Researcher: The target is thioredoxin from Catellatospora.

Target sequence: MGTVEFTTDNFVEQTSGEGITFIDFWAEWCGPCKRFAPVYERAAESHPDITFGKVDTEAQQELAAMFNIQSIPTIMAIRDDVVVYSEPGAMPDAAFTDLIKKVREIDPERLKAAKTEHEDHAH

Starting minibinder: DDDEDDDELLRKVELAFRFASALIFAAPAVSEELGLSENTLNNFEQQADNAASQFFYYVRRLLRRKLSPDVRRRLEELIDRFASLIRRFFRRR

Co-folded model of the target and the binder:
Amino acid sequence: MGTVEFTTDNFVEQTSGEGITFIDFWAEWCGPCKRFAPVYERAAESHPDITFGKVDTEAQQELAAMFNIQSIPTIMAIRDDVVVYSEPGAMPDAAFTDLIKKVREIDPERLKAAKTEHEDHAH
Amino acid sequence: DDDEDDDELLRKVELAFRFASALIFAAPAVSEELGLSENTLNNFEQQADNAASQFFYYVRRLLRRKLSPDVRRRLEELIDRFASLIRRFFRRR
């Protein structure tokens, strides 16, 4: 169990629809990325209802470019088709656990409003 | 000549559309609830601008090609969805 490798081929499928997906943008040369990896893997084991993806920015340069990734690691969260977190920087276990909790606790009405049309009336 | 086929380019248009869609509404919907910094809000705007630029870049590349009817239909659908997204975004402001 654990994390899923994201590529340009599977990214849309893996991140679309209801649910929570986290993304760890990383590279092999990145020391802080490697120190964060065990935190990320433990979270993936503890939250089987959440998708924990990884983007190898060296292998997936076009995907990293589309996200405008300028610093690694960058941690991104998508819930119900809305990006709700995107920050550079590794974090300790407690901080990541707290972030996961916050993402789960986002008011669904705010997410619904962000995604839905604001129709005043029909013509 | 070109190593990318039309289906590969169309996939990139769809990817860029999905990013733009996910990012355009992110900051107003959730940023204060998560206690995100002003730097994070700027990141969302920059990422959304980049995704929109990528969308138009790949759309332009496809429009210069002789497209099959199926690829043209799918491209036009994505363009229409993007236009709808932009109209919703401006109405929220």

Modeller: All structures and outcomes here are computed predictions, not measurements.

Researcher: Should the binder mutant Asn43→Glu + Arg91→Lys be considered a downgrade from the starting design?

Modeller: Yes, a predicted downgrade, with no reliable bound structure. Asn43, in helix 2, only grazes the target's Ser86 and Pro88, and Arg91, in helix 3, has no stable contact. A new negative charge near the target's Glu87 might be unwelcome, but the two mutations cannot be separated. The starting design remains the baseline.

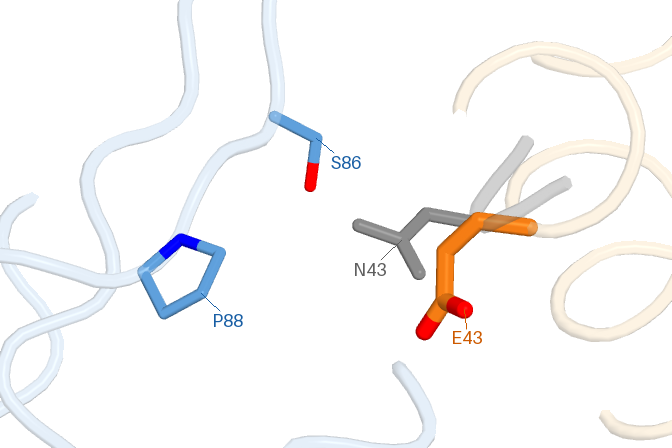
Asn43→Glu near target Ser86 and Pro88, with the old side chain gray, the new one orange and target residues blue. These views use one predicted model apiece and draw its polar contacts as dashes; the text goes by what most predictions agree on, which may be fewer bonds.

Researcher: What is Ala22→Arg likely to do to binding?

Modeller: Likely diminish it, so it is dropped. Ala22, in helix 1, forms a backbone-to-backbone hydrogen bond with Val83 on a target strand. The mutant cannot be placed with confidence, so any reason is a guess, but these largely nonpolar surroundings may suit a charged side chain poorly.

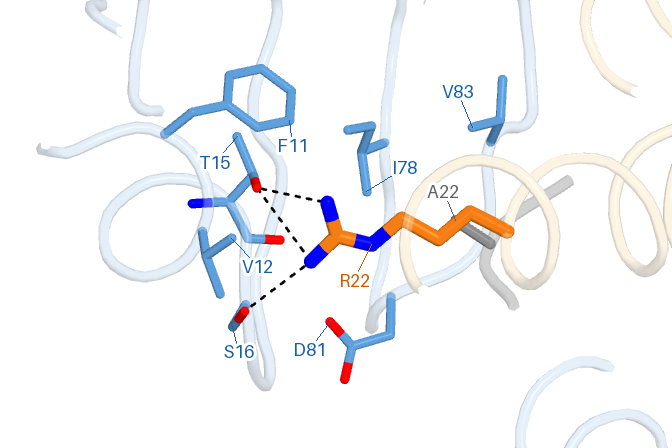
Ala22→Arg with target Phe11, Thr15, Ile78, Asp81 and Val83.

Researcher: How does Leu34→Ala change binding?

Modeller: It is predicted to erode binding, and the baseline stays. Leu34, at the end of helix 1, rests against the target's Val84, Lys102 and Ile106. No trustworthy complex emerges with alanine, which is probably too short to cover that patch.

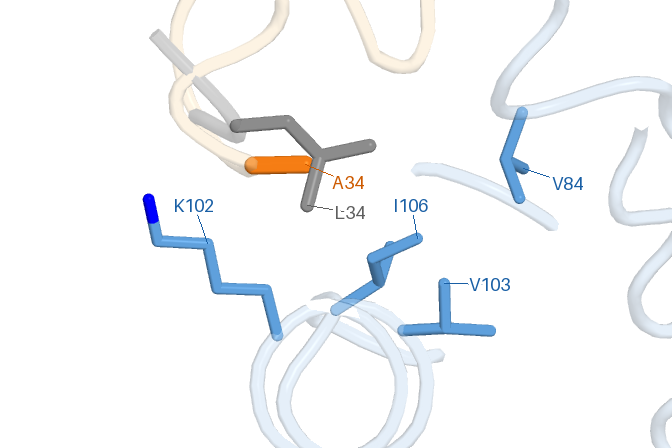
Leu34→Ala with target Val84, Lys102, Val103 and Ile106.

Researcher: In which direction does Leu15→Val shift affinity?

Modeller: Upward; affinity likely rises, and this becomes the baseline. Leu15, in helix 1, lies against the target's Phe11, Leu63 and Met66. Valine keeps Phe11 and Met66 but gives up Leu63. Other contacts shift too: binder Tyr58 gains a hydrogen bond to target Glu62, while binder Gln47 loses one to target Ser86. The smaller side chain may let the helix seat more comfortably.

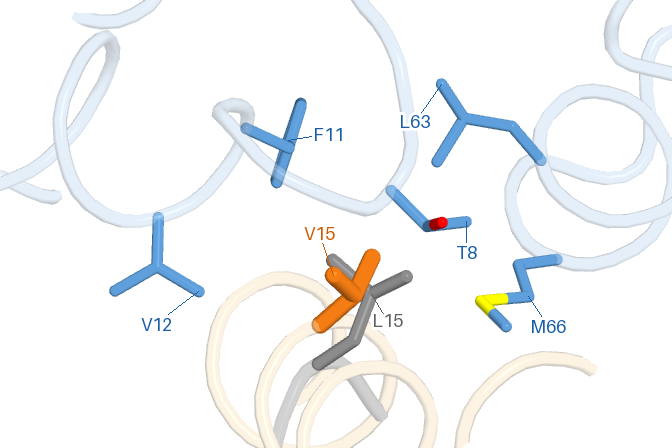
Leu15→Val with target Thr8, Phe11, Leu63 and Met66.

Researcher: Is Arg18→His + Ala22→Met a step down from that baseline?

Modeller: No, a predicted upgrade, and both mutations carry forward. Both are in helix 1. Arg18 has a hydrogen bond to the target's Ser16 and a salt bridge to its Asp81. Histidine trades these for a hydrogen bond to Thr15 and packing against Phe11, Val12 and Ser16.

Met22 keeps the backbone bond to the target's Val83. Where alanine packs only against Val82, methionine also reaches Phe11, Thr15, Ile78, Asp81 and Val83. A flexible nonpolar chain plausibly fills this hollow well, though neither mutation can take the credit alone.

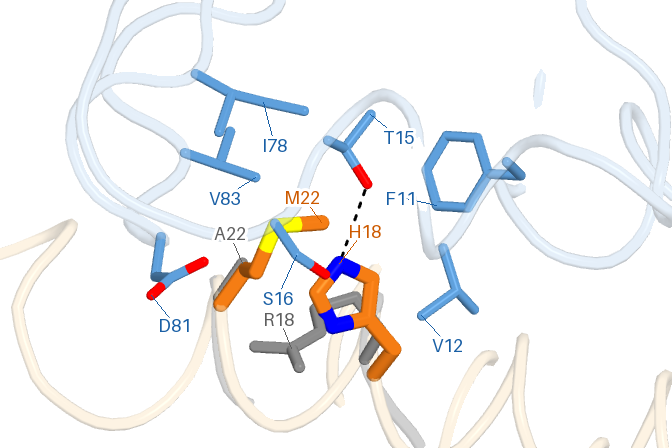
Arg18→His + Ala22→Met with target Phe11, Val12, Thr15, Ser16, Ile78, Asp81 and Val83.

Researcher: What would Leu23→His do to binding?

Modeller: Likely weaken it, so leucine stays. Both side chains reach from helix 1 to the target's Val83, but the mutant loses contacts elsewhere, including binder Phe44 against target Val84. A polar ring is probably a poorer partner for valine than leucine is.

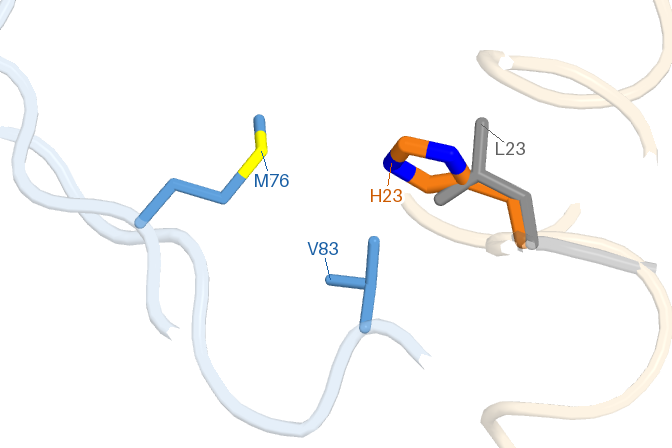
Leu23→His with target Met76 and Val83.

Researcher: Briefly, how does Ala51→Ser affect binding?

Modeller: It erodes predicted binding and is not kept. Either residue, in helix 2, merely brushes the target's Met66. Binder Arg11 loses a salt bridge to target Glu13, while a couple of contacts appear near the target's C-terminus. These shifts offer no clear explanation, though serine is less favorable in helices than alanine.

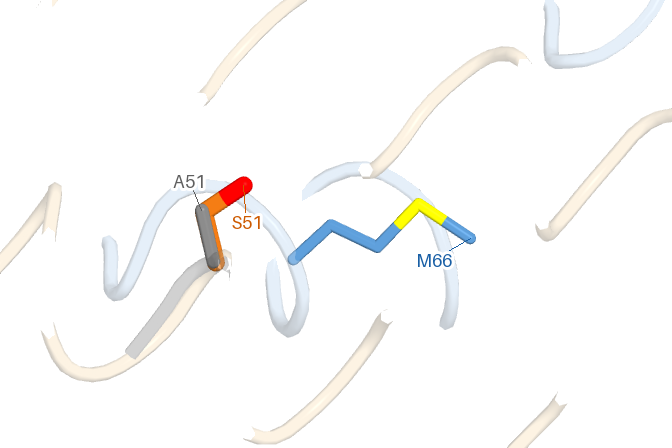
Ala51→Ser beside target Met66.

Researcher: Which way does Glu14→Val + Val15→Leu move affinity?

Modeller: Downward; affinity likely drops, and the baseline holds. Position 14 hardly reaches the target's Val12 either way. Leucine at 15 regains the target's Leu63, but binder Arg11 and Lys12 lose their packing against target Thr8 and Met66. That fits the earlier preference for valine, although Glu14→Val may contribute.

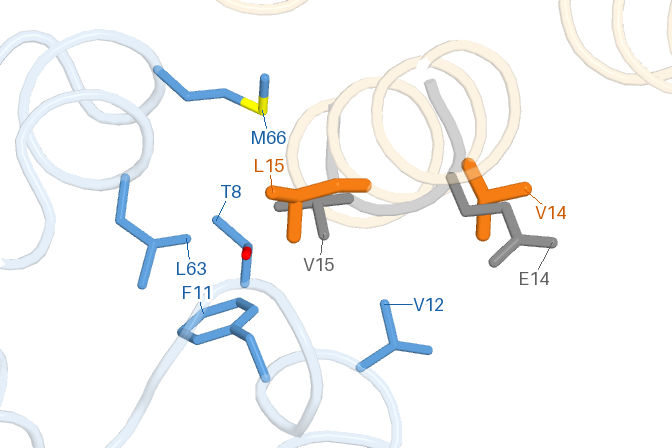
Glu14→Val + Val15→Leu with target Thr8, Phe11, Val12, Leu63 and Met66.

Researcher: Should Glu33→His count as a downgrade?

Modeller: No, essentially a lateral move in the prediction, so glutamate stays. Glu33, late in helix 1, forms a salt bridge with the target's Arg110. Histidine instead hydrogen-bonds to the backbone of target Lys102 and lies against Glu105 and Ile106. One set of contacts seems to compensate for the other.

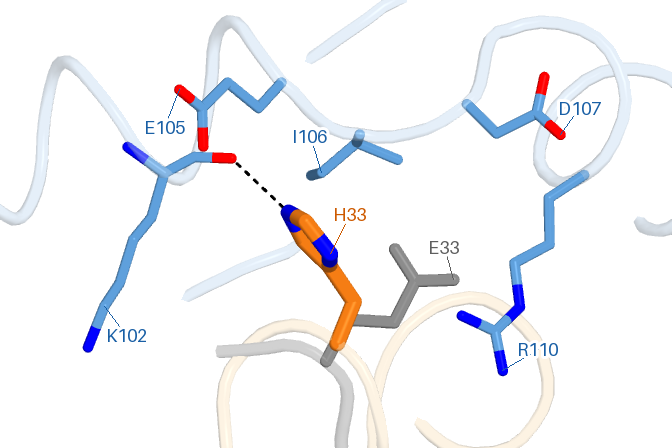
Glu33→His with target Lys102, Glu105, Ile106 and Arg110.

Researcher: What is the likely effect of Val15→Met?

Modeller: It likely diminishes binding, so valine remains. Methionine adds the target's Val12 and Leu63 to the Thr8, Phe11 and Met66 that valine touches. Yet, as in the mutant restoring leucine, binder Arg11 and Lys12 lose their packing against target Thr8 and Met66. A longer side chain here apparently gains contacts at its neighbors' expense.

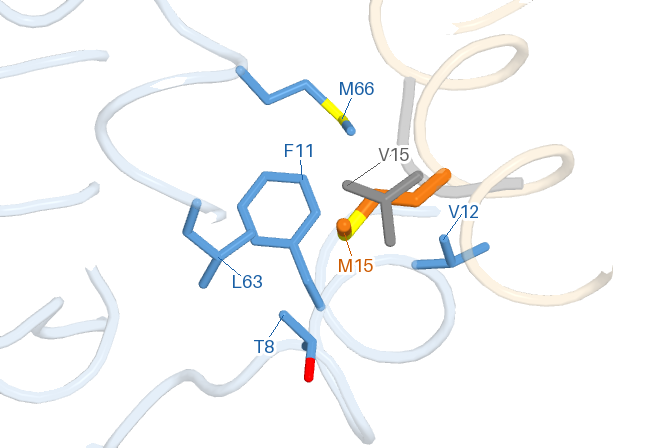
Val15→Met with target Thr8, Phe11, Val12, Leu63 and Met66.

Researcher: How does Met22→Tyr alter binding?

Modeller: It leaves predicted binding about as is, and methionine stays. Tyrosine keeps most of the packing and the backbone bond to the target's Val83, adding hydrogen bonds to Thr15 and the Ser16 backbone. Meanwhile binder His18 loses its own bond to Thr15 and its packing against Phe11 and Ser16. The two binder residues seem to compete for one surface. Since a large ring fits, arginine's earlier trouble probably involves charge more than bulk.

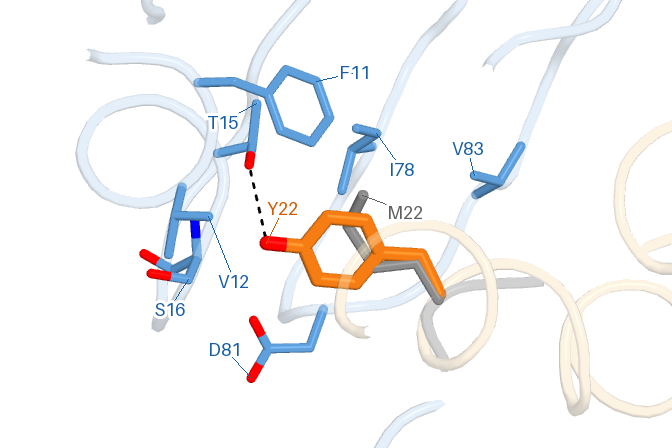
Met22→Tyr with target Phe11, Thr15, Ser16, Ile78, Asp81 and Val83.

Researcher: In which direction does Phe19→Ile take affinity?

Modeller: Upward; affinity likely rises, making this the new baseline. In the preceding baseline, Phe19 reaches from helix 1 to the target's Phe67, Met76 and Val83. Isoleucine keeps Phe67 and exchanges the other two for Phe11 and Met66. A compact, branched side chain may nest better among these hydrophobic residues, even though binder Val15 loses touch with target Phe11.

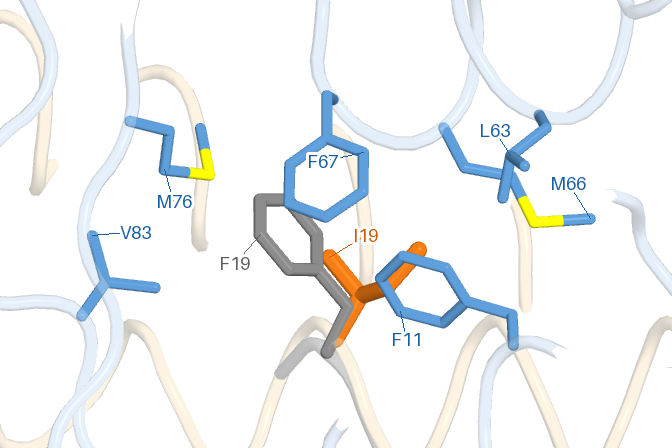
Phe19→Ile with target Phe11, Met66, Phe67, Met76 and Val83.

Researcher: Is Gln47→His + Leu67→Val a downgrade from there?

Modeller: Yes, a predicted downgrade, and neither is kept. Gln47, in helix 2, hydrogen-bonds to the backbone of the target's Phe67, whereas histidine only skims Phe67 and Asn68. Binder position 67 sits in a loop and has no lasting target contact with either side chain. The lost bond is a possible cause, but is not isolated.

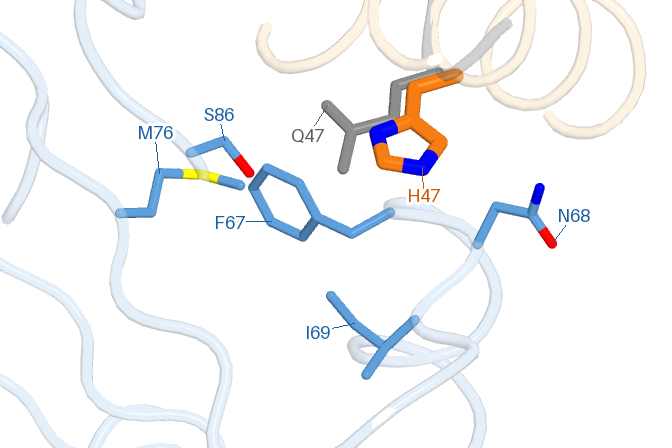
Gln47→His with target Phe67, Asn68 and Ser86.

Researcher: What is Phe25→Pro + Gln47→His likely to do?

Modeller: Likely diminish binding, leaving the baseline in place. This time histidine keeps the bond to the target's Phe67 backbone. Position 25 has only glancing target contacts, with Val82 before and Ala114 and Lys115 after. Proline may distort helix 1, and neighboring binder Ala26 does lose its packing against target Val83. Histidine appears in both weaker mutants, however, so it may share the blame.

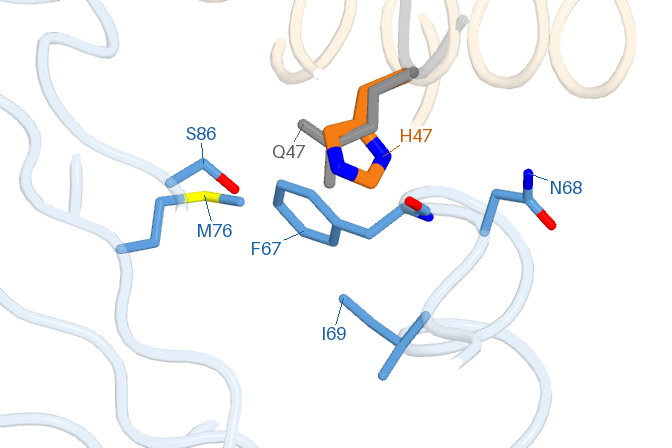
Gln47→His with target Phe67, Asn68, Ile69 and Ser86.

Researcher: How does Leu34→Met change binding?

Modeller: It leaves binding as is in the model, so leucine stays. Methionine retains the target's Lys102 and Ile106 and swaps Val84 for Tyr85. Together with the alanine mutant, this suggests the site needs a sizeable hydrophobic side chain but tolerates different shapes.

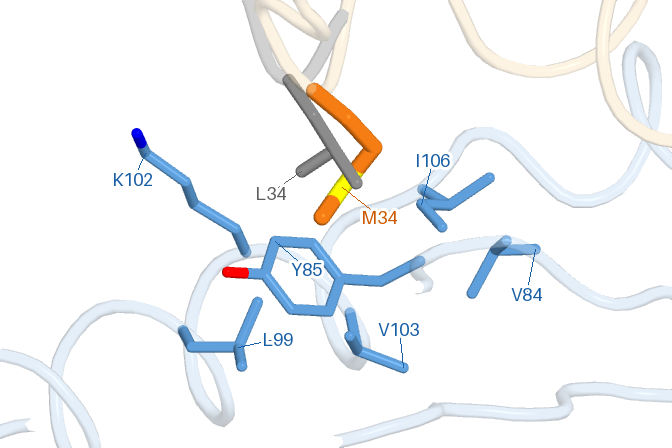
Leu34→Met with target Val84, Tyr85, Lys102 and Ile106.

Researcher: Which way does Glu14→Arg + Arg88→His shift affinity?

Modeller: Neither way; affinity is likely unchanged, and so is the baseline. Position 14 still just brushes the target's Val12 despite the charge reversal. Arg88, in helix 3, is marginally near the target's Glu117, His118 and Asp120, while histidine packs against and hydrogen-bonds to His118. Any gain may be offset by binder Lys12 and Ala26 losing their packing against target Met66 and Val83.

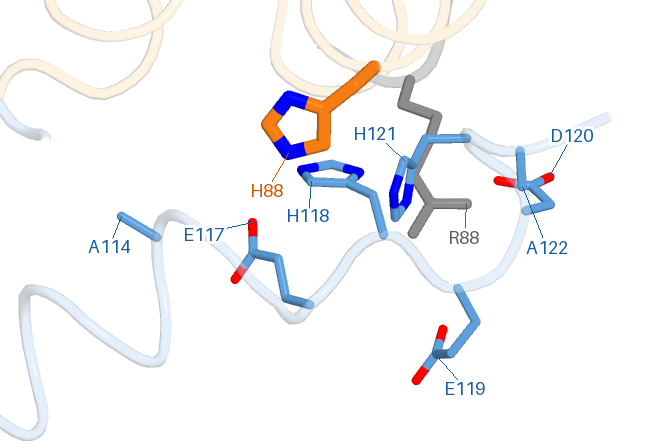
Arg88→His with target Glu117, His118 and Asp120.

Researcher: Would Ala52→Val be a downgrade?

Modeller: No, it is predicted to be a lateral move and is not adopted. Neither side chain at this helix 2 position makes a consistent target contact, so the extra bulk has little to act on.

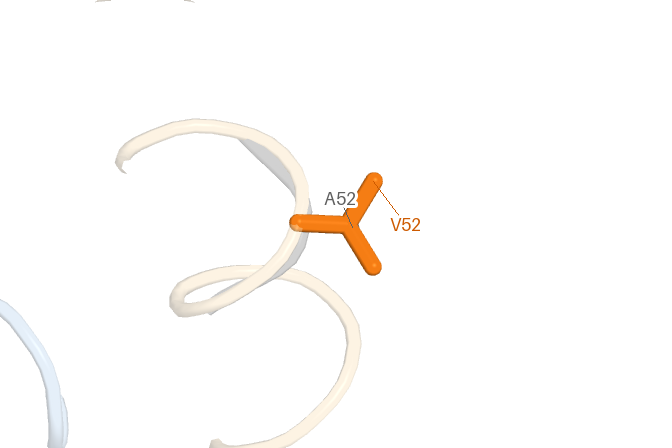
Ala52→Val, with no target residue close enough to draw.

Researcher: What might Arg81→Lys do to binding?

Modeller: Likely nothing, and arginine stays. The swap preserves a positive charge in helix 3, and neither residue engages the target.

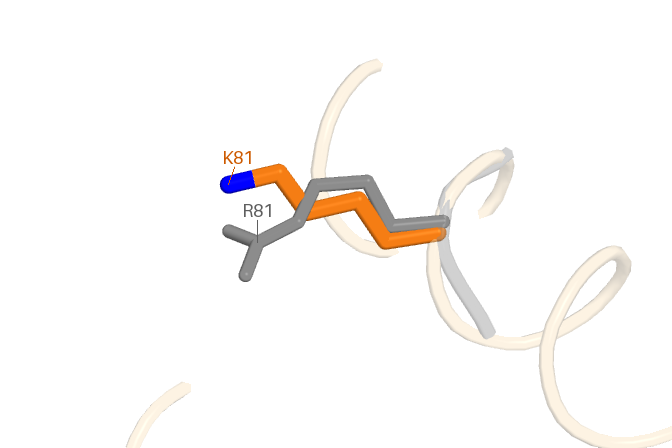
Arg81→Lys, with no target residue near enough to show.

Researcher: How does Ile24→Leu affect binding?

Modeller: Predicted binding stays about the same, as does the baseline. Neither isomer at this helix 1 position holds a target contact. Binder Ala26 loses its packing against target Val83, at no evident cost.

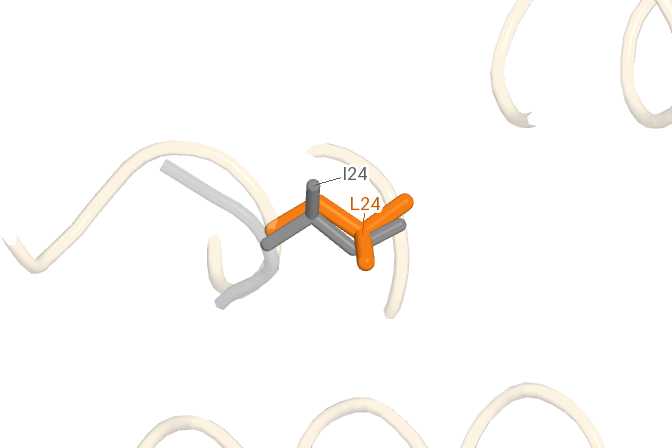
Ile24→Leu, with no target residue within drawing range.

Researcher: Which design is best overall?

Modeller: The one carrying Leu15→Val + Arg18→His + Phe19→Ile + Ala22→Met, all in helix 1. It is predicted to bind far better than the start, with a confidently modelled interface.

Its sequence: DDDEDDDELLRKVEVAFHIASMLIFAAPAVSEELGLSENTLNNFEQQADNAASQFFYYVRRLLRRKLSPDVRRRLEELIDRFASLIRRFFRRR

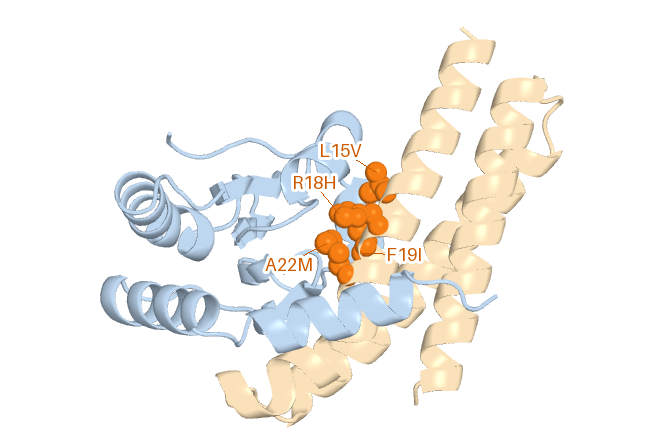
The final complex, with the target pale blue, the binder pale orange and side chains that differ from the start as orange spheres.

Researcher: What does this target want from a binder?

Modeller: The predictions favor a closely fitted, mostly hydrophobic face on helix 1. Against the target's Thr8, Phe11, Met66 and Phe67, they prefer compact branched residues: valine at binder position 15 and isoleucine at 19. Position 22 suits methionine or tyrosine, reaching the target's Phe11 and Ile78 while its backbone bonds to Val83, and His18 accompanies it in the best design. Leucine at 23 covers the target's Val83, and leucine or methionine at 34 covers its Lys102 and Ile106.

Helix 2 supplies further packing, from Phe44 against the target's Val83, Tyr85 and Ser86, and hydrogen bonds, from Gln47 and Asn50 to the target's backbone between Ala65 and Phe67. Of these three binder residues only Gln47 is varied, and never alone.

The predictions argue against longer side chains at binder position 15, arginine at 22, histidine at 23, alanine at 34 and serine at 51. Proline at 25, glutamate at 43 and histidine at 47 are suspect, but appear only in pairs. Conservative swaps away from the interface make little predicted difference, and extra contacts seem to help only when they leave their neighbors' contacts well placed.